# Mutating a nanobody against a dust mite protein

The starting design is a 125-residue nanobody, modelled with its CDR2 and CDR3 loops against the strands of a fatty acid-binding protein-like target from Dermatophagoides.

Target: MWFSNLIDIENWKRRMVTITESNDSNQQQQQSKNDEQQQQNFEQHVVPDKFYGRYRLTTSDNFDAFLREIGVGFLARKLANLTRPHLEIVKEPNGYIAMKVEAPHKTLVNRFRINEYFNETRMDGKVCKSIVEFIPPNKFIQMQWDNGLEIKYIREFVDNKINVKSICNNIQSFRVYTRVE

Starting nanobody: QVQLVESGGGSVQAGGSLRLSCAASGKTSSIKIMGWFRQAPGKEREGVAALWPILRITYYADSVKGRFTVSLDNAKNTVYLQMNSLKPEDTALYYCAARRSAIILDSIFDGYDYWGQGTQVTVSA

Folding the sequences together gives this model.
């Protein structure tokens, strides 16, 4: 099957739970295994170990306008603007990365593998379809879709900081997380 | 290792219709975006339409919007370009292409990894 999982956006989360199994219906098995290895090599860009760790939000610009553009409600935006969360990036087995956002009122964890679609839960509780790619030497670029709305995050690791540009339509936000030891 | 084979080209009078097909084989699960491109004699190759197969999202160049439609037959690993209300300026060699990245930096029509050989479309006045 060319596209192993037919998904509309609203039904995707249930299929993602079942997709962790291999999709293997086209069986030149040895060719399929070789092709999978080549795809895995493409998808398995190694994220430098130095990027994993714990960071604190230290700069935030135009974030309320961005949150409004992506449909975050008024009260949730007010809370977000008052909060300086921690971001922890954790290396997990089998190529998973966990991004943990810790705020005084809520801790949220999203787990993903590079180049693999996943359901991402936002701090406002909304579930979106996302994919993250690593662009060597130091960038994660994330595409996120919410009922046809296209959202992009560019995370650039420079020294002890993560520079985050958040983009939706013509609205951009810039935030900086600084490593805490 | 994805192979793309276009078919369905030919000659048609202005106002007519053609349907192009792009059959994909190999490791098609690696593909995030499919695209249709065209190149007229003496011109640069240009993007025509694009499709995210899993998300079912489509894009069209302004010059073909409303006249061309992209669709997917997932069971056959085939993407179609339905071309209606054809004009002589649609005359070109049409290419199917595929890319492994879902990330769009500048244009949906950049960064394609695999290309077909092309199929000729000729629209006479």
């Amino acid at each position: 099957m060319w596209f192993s999982n037919l998904i509309d956006i609203e039904n995707w989360k249930r299929r993602m739970v079942t997709i962790t199994e291999s999709n293997d219906s086209n069986q030149q098995q040895q060719q399929s295994k070789n092709d999978e290895q080549q795809q895995q090599n493409f998808e398995q860009h190694v994220v430098p170990d130095k990027f994993y760790g714990r960071y604190r939000l230290t700069t935030s610009d135009n974030f309320d306008a961005f949150l409004r553009e992506i449909g975050v409600g008024f009260l949730a935006r007010k809370l977000a603007n008052l909060t300086r969360p921690h971001l922890e990036i954790v290396k997990e087995p089998n190529g998973y990365i966990a991004m943990k956002v810790e705020a005084p009122h809520k801790t949220l964890v999203n787990r993903f593998r590079i180049n693999e679609y996943f359901n991402e839960t936002r701090m406002d509780g909304k579930v979106c379809k996302s994919i993250v790619e690593f662009i060597p030497p130091n960038k994660f670029i994330q595409m996120q879709w919410d009922n046809g709305l296209e959202i992009k995050y560019i995370r650039e690791f420079v020294d002890n900081k993560i520079n985050v540009k958040s983009i939706c339509n013509n609205i951009q936000s810039f935030r900086v997380y600084t490593r805490v030891e | 290792q994805v192979q793309l084979v276009e078919s369905g080209g030919g000659s048609v009078q202005a106002g007519g219709s053609l349907r192009l097909s792009c059959a994909a084989s190999g490791k098609t699960s690696s593909i995030k975006i499919m695209g249709w491109f065209r190149q007229a004699p003496g011109k640069e190759r240009e993007g025509v339409a694009a499709l995210w197969p899993i998300l079912r999202i489509t894009y069209y160049a302004d010059s073909v919007k409303g006249r061309f439609t992209v669709s997917l037959d997932n069971a056959k690993n085939t993407v179609y370009l339905q071309m209606n209300s054809l004009k002589p300026e649609d005359t070109a060699l049409y290419y199917c292409a595929a890319r492994r990245s879902a990330i769009i930096l500048d244009s949906i029509f950049d960064g394609y990894d695999y290309w077909g050989q092309g199929t000729q479309v000729t629209v006479s006045a």

CDR2 gathers around target Trp145 and Tyr117, CDR3 hydrogen-bonds to target Glu133 and Lys152, and CDR1 reaches a helix. Numbering is sequential along each chain, with no antibody scheme. All structures and binding changes here are computed, not measured. Each mutant builds on the best design so far, called the working design.

## Isoleucine 103 to asparagine

Problem: Ile103 in CDR3 rests on target Glu133, Ile141 and Met143. Does asparagine give better affinity than the starting design has?

Solution: No, predicted affinity is far poorer, with no reliable pose. A polar amide probably suits this largely greasy patch badly.

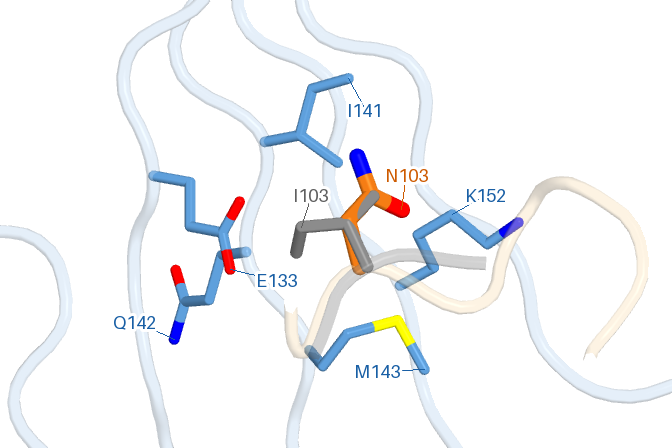
Isoleucine 103 to asparagine, overlaid near target Ile141 and Met143, with the old side chain gray, the new orange and target residues blue. In every panel, a dashed line is a polar contact in that particular model; the discussion ignores those that don't recur across predictions.

## Arginine 100 to methionine

Problem: Arg100 in CDR3 leans on Phe42 in a target helix. With methionine, does the binder become less sticky?

Solution: No, it is predicted to be about equally sticky. It adopts a different pose, with Met100 just grazing target Glu133, so the arginine contact seems dispensable.

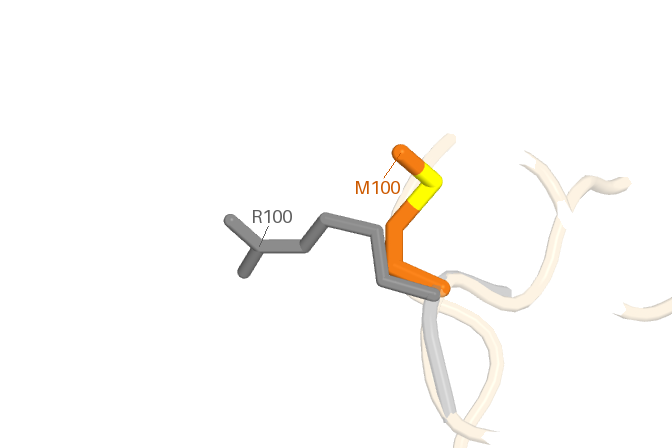
Arginine 100 to methionine, with the binders overlaid.

## Leucine 55 to tyrosine

Problem: Leu55 in CDR2 nestles against target Tyr117, Lys129 and Trp145. Is the binder improved by tyrosine?

Solution: It appears not; predicted binding worsens sharply, and no dependable pose emerges. The larger, rigid ring may not fit among those side chains.

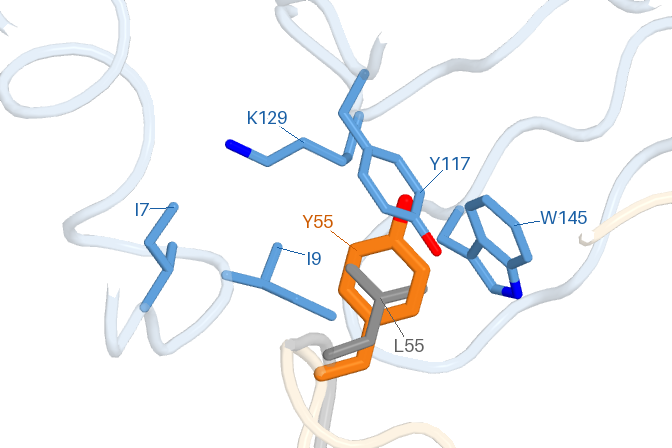
Leucine 55 to tyrosine, overlaid near target Tyr117, Lys129 and Trp145.

## Tryptophan 52 to arginine

Problem: Trp52 in CDR2 lies against target Trp145. Does arginine give better affinity?

Solution: No, computed affinity is much poorer, and the binder's placement is uncertain. Arginine can stack on rings, but this spot seems to prefer an uncharged aromatic partner.

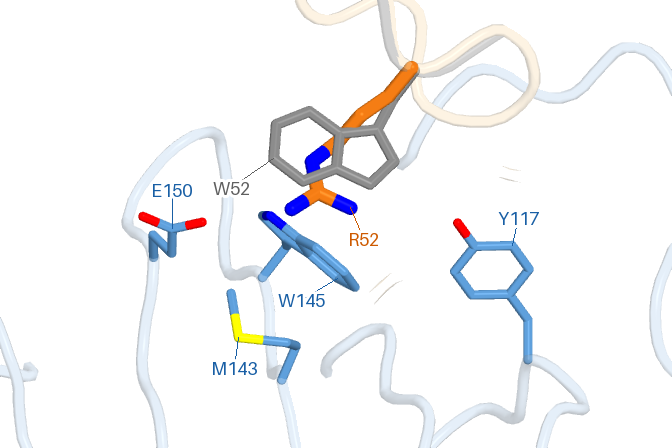
Tryptophan 52 to arginine, overlaid near target Trp145 and Glu150.

## Isoleucine 104 to asparagine

Problem: Ile104 in CDR3 hydrogen-bonds through its backbone to target Lys152. Does asparagine make the binder less sticky?

Solution: Yes, far less sticky in the prediction, with no convincing pose. The backbone bond alone cannot explain this, since asparagine could make it too. Hydrophobic bulk may matter here.

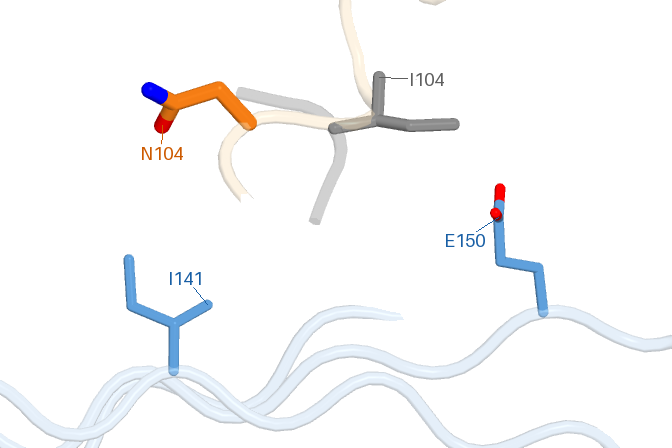
Isoleucine 104 to asparagine, overlaid near target Ile141 and Glu150.

## Proline 53 to leucine

Problem: Pro53 in CDR2 has no consistent contact with the target. Is leucine an improvement?

Solution: Apparently not; modelled binding falls steeply, and the pose is unresolved. Proline restricts the backbone, so it may hold its neighbours in position for binding.

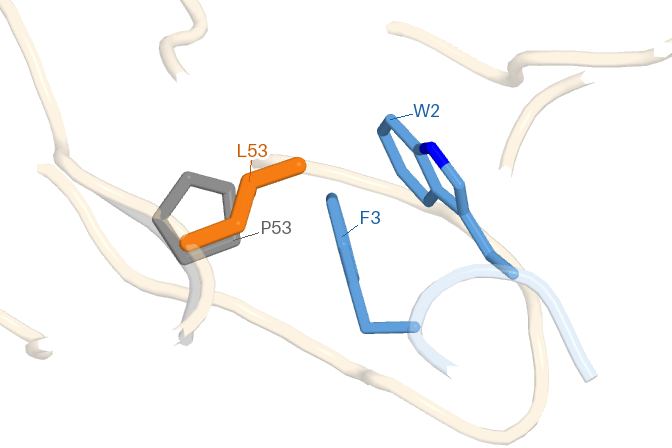
Proline 53 to leucine, overlaid near target Trp2 and Phe3.

## Lysine 27 to histidine

Problem: Lys27 in CDR1 touches Asp35 and Gln39 on a target helix. Does histidine raise affinity?

Solution: No, predicted affinity is about equal. His27 keeps both partners in a shifted pose, suggesting that a full positive charge is unnecessary.

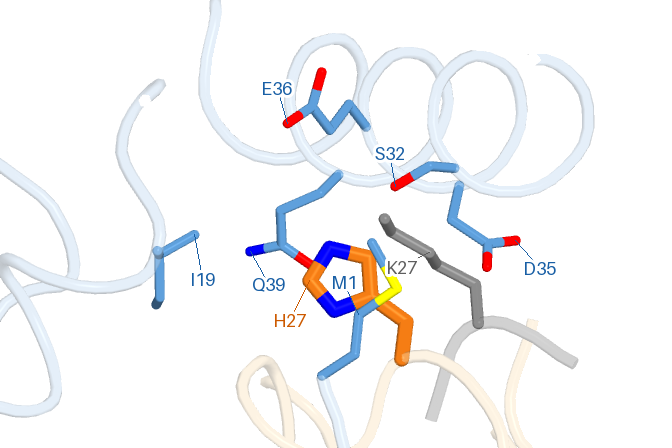
Lysine 27 to histidine, near target Asp35 and Gln39.

## Lysine 32 to leucine

Problem: Lys32 in CDR1 lies along target Tyr117 and Ile131. With leucine, is the binder less sticky?

Solution: Yes, it is expected to be much less sticky, and it has no trustworthy pose. Leucine is greasy enough for these partners, so lysine's reach or charged tip may be what is missing.

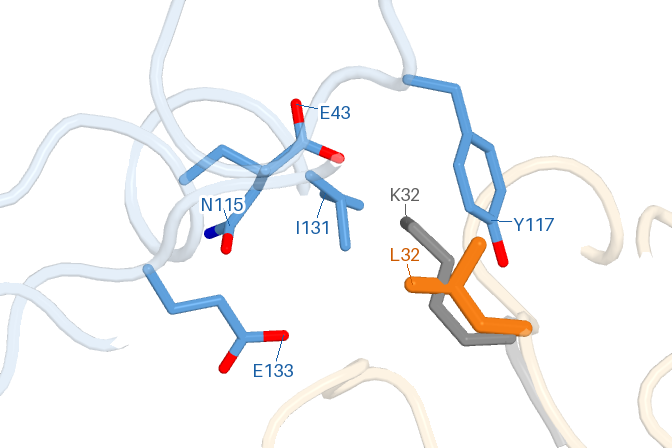
Lysine 32 to leucine, overlaid near target Asn115, Tyr117 and Ile131.

## Alanine 102 to leucine

Problem: Ala102 in CDR3 touches target Ile131, and its backbone hydrogen-bonds to target Glu133. Does leucine improve the binder?

Solution: It appears not; predicted binding is far worse, with no settled pose. Extra bulk probably pushes the loop away from the target strand.

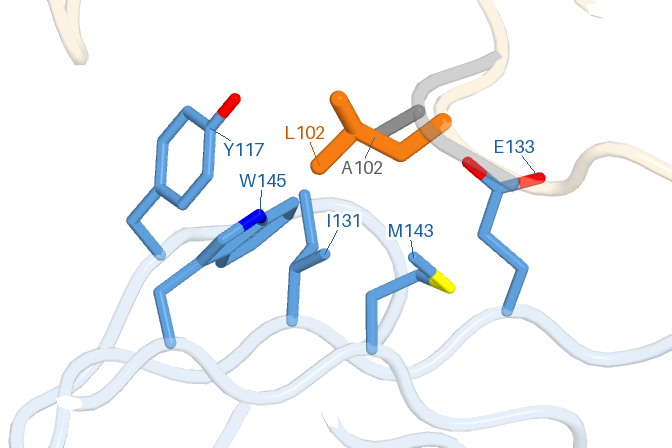
Alanine 102 to leucine, overlaid near target Ile131 and Glu133.

## Arginine 56 to glycine

Problem: Arg56 in CDR2 has no regular partner on the target. Does glycine give better affinity than the still unchanged working design has?

Solution: Yes, predicted affinity is better, and the mutation is kept. The pose shifts, but Gly56 also lacks a partner, so contacts do not explain the gain. Glycine may let the loop turn more easily.

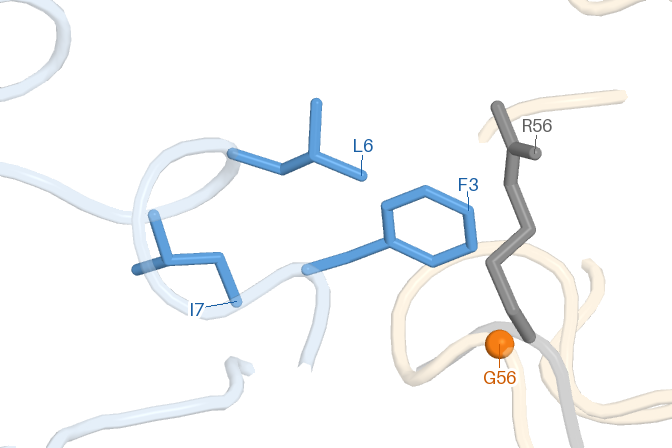
Arginine 56 to glycine, near target Phe3, Leu6 and Ile7.

## Isoleucine 57 to leucine

Problem: Ile57 in CDR2 sits against target Trp145. Is the leucine mutant less sticky?

Solution: No, it is modelled as about equally sticky, and isoleucine stays. Leu57 meets the same tryptophan in a shifted pose, so the exact branching seems unimportant.

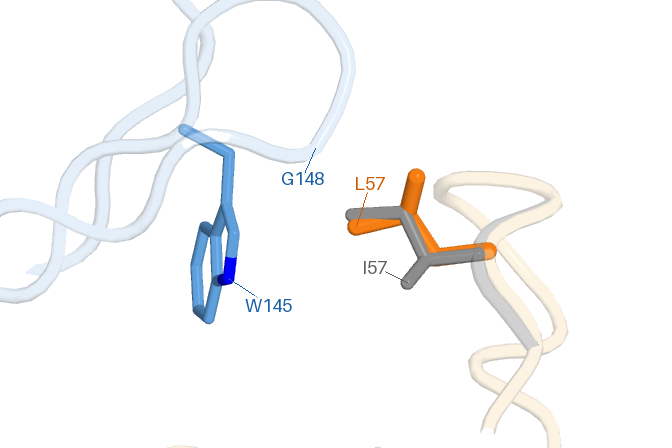
Isoleucine 57 to leucine, overlaid near target Trp145 and Gly148.

## Isoleucine 104 to alanine

Problem: In the working design, Ile104 now touches target Met143 as well as bonding to target Lys152. Is the binder improved by alanine?

Solution: It appears not; computed binding worsens greatly. The backbone bond survives a shift in pose, and binder Leu105 gains contact with target Lys152. However, the Met143 contact disappears, as does a hydrogen bond from binder Lys32 to the backbone of target Asn115. Together with the asparagine mutant, this suggests that position 104 needs a sizeable hydrophobic side chain.

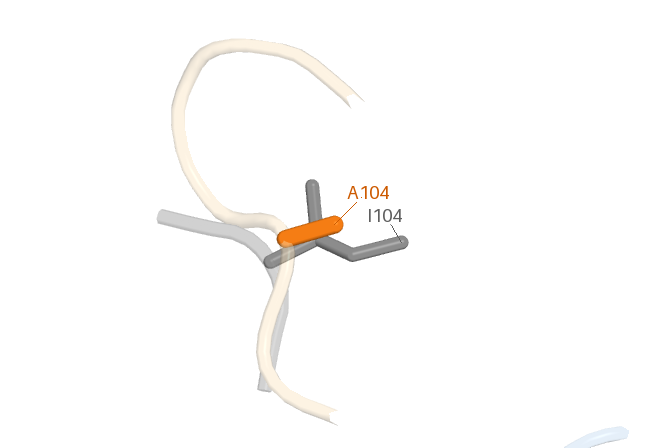
Isoleucine 104 to alanine, with the binders overlaid.

## Threonine 28 to isoleucine

Problem: Thr28 in CDR1 makes no lasting target contact. Does isoleucine give better affinity?

Solution: Yes, predicted affinity improves, and Ile28 joins Gly56 in the working design. In a shifted pose, it rests on target Met1 and Trp2, and its backbone hydrogen-bonds to Trp2. Binder Ile54 and Leu72 also reach that tryptophan, while binder Asn74 meets target Met1. The greasier side chain probably helps gather the target's hydrophobic N-terminus against the nanobody.

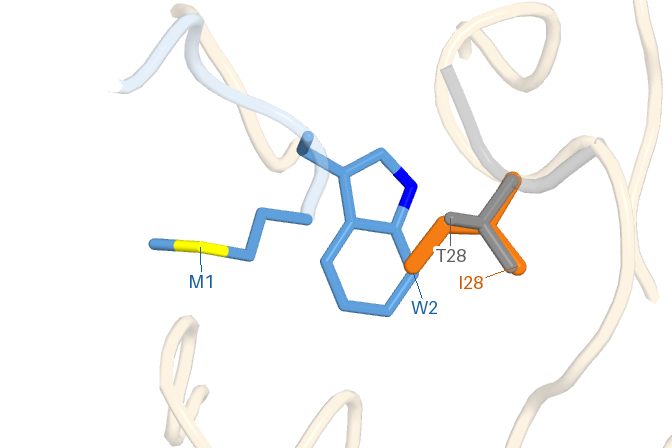
Threonine 28 to isoleucine, overlaid near target Met1 and Trp2.

## Tryptophan 52 to phenylalanine

Problem: Binder Trp52 still lies against target Trp145. With phenylalanine, does the binder become less sticky?

Solution: No, it is predicted to become stickier, so Phe52 is carried forward. It keeps the tryptophan contact as the pose shifts. Binder Tyr59 now touches and hydrogen-bonds to target Glu150, and binder Lys65 bonds to target Thr20. Unlike arginine, the smaller ring preserves aromatic packing, perhaps while letting the binder settle closer.

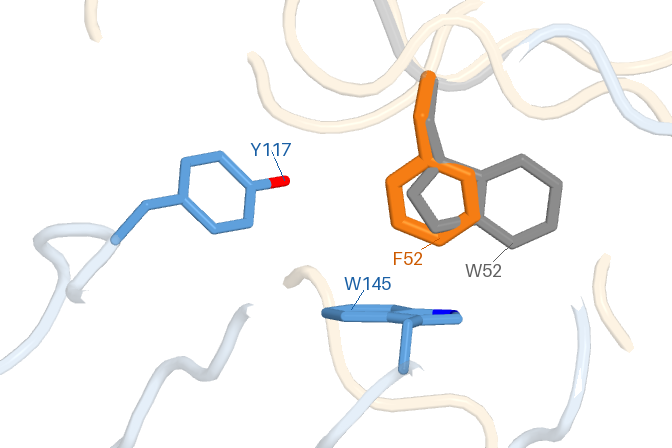
Tryptophan 52 to phenylalanine, overlaid near target Tyr117 and Trp145.

## Alanine 102 to asparagine

Problem: Binder Ala102 still touches target Ile131 and bonds to target Glu133. Is asparagine an improvement?

Solution: It seems not; predicted binding drops heavily, leaving no credible pose. Both greasy and polar replacements fare badly, which points to size as the constraint.

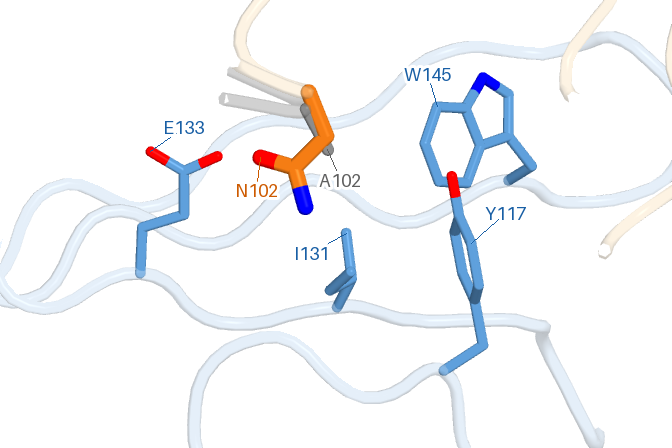
Alanine 102 to asparagine, near target Ile131 and Glu133.

## Serine 107 to threonine

Problem: Ser107 in CDR3 only brushes target Glu21 and Ser25. Does threonine give better affinity?

Solution: No, computed affinity is about equal, and serine stays. Thr107 presses against and hydrogen-bonds to target Glu21, but that bond may merely replace one with water.

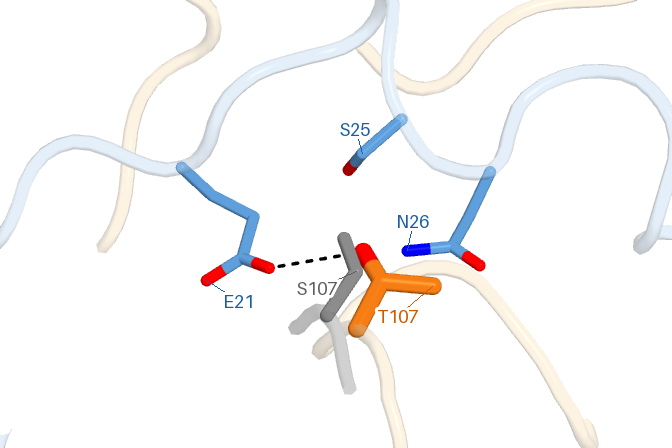
Serine 107 to threonine, near target Glu21, Ser25 and Asn26.

## Glycine 111 to glutamine

Problem: Gly111 in CDR3 has no stable target contact. Does glutamine make the binder less sticky?

Solution: No, predicted stickiness is about the same, and glycine stays. Gln111 skims target Gln27, while binder Ile31 loses its backbone hydrogen bond to target Trp2. Position 111 seems peripheral.

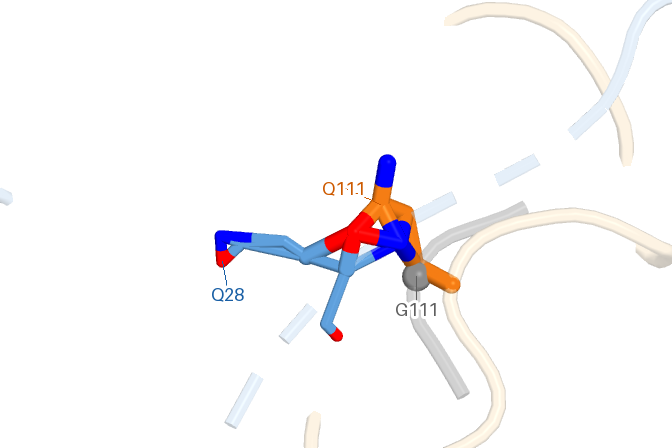
Glycine 111 to glutamine, near target Gln28.

## What this target wants

The best design combines arginine 56 to glycine, threonine 28 to isoleucine and tryptophan 52 to phenylalanine. It is predicted to bind far better than the start, with a confidently modelled interface.

Final nanobody: QVQLVESGGGSVQAGGSLRLSCAASGKISSIKIMGWFRQAPGKEREGVAALFPILGITYYADSVKGRFTVSLDNAKNTVYLQMNSLKPEDTALYYCAARRSAIILDSIFDGYDYWGQGTQVTVSA

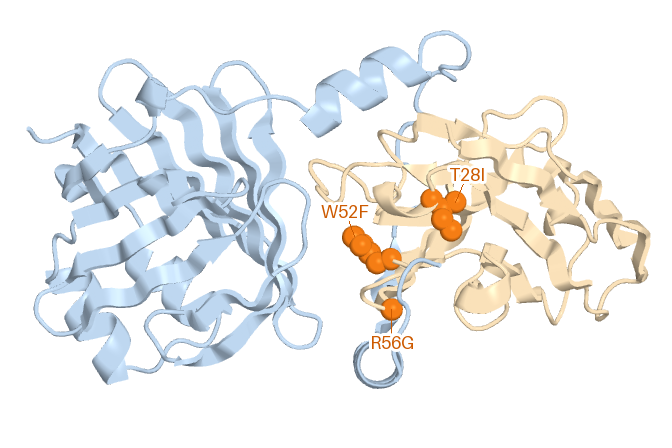
The final complex, with the target pale blue, the binder pale orange and the mutated side chains as orange spheres.

In CDR3, the predictions favor a small Ala102 beside target Ile131, followed by hydrophobic Ile103 and Ile104 over target Met143. In CDR2, they favor an aromatic ring at 52, preferably phenylalanine, with aliphatic side chains at 55 and 57 around target Trp145. Pro53 and Gly56 may support that loop's shape. In CDR1, they favor hydrophobic Ile28 against the target's N-terminus and long Lys32 across target Tyr117.

The predictions argue against enlarging binder positions 55 or 102, putting asparagine at 103 or 104, trimming 104, placing arginine at 52, or swapping Pro53 or Lys32 for leucine. The mutations tried at 27, 57, 100, 107 and 111 make little predicted difference, even when one adds a hydrogen bond.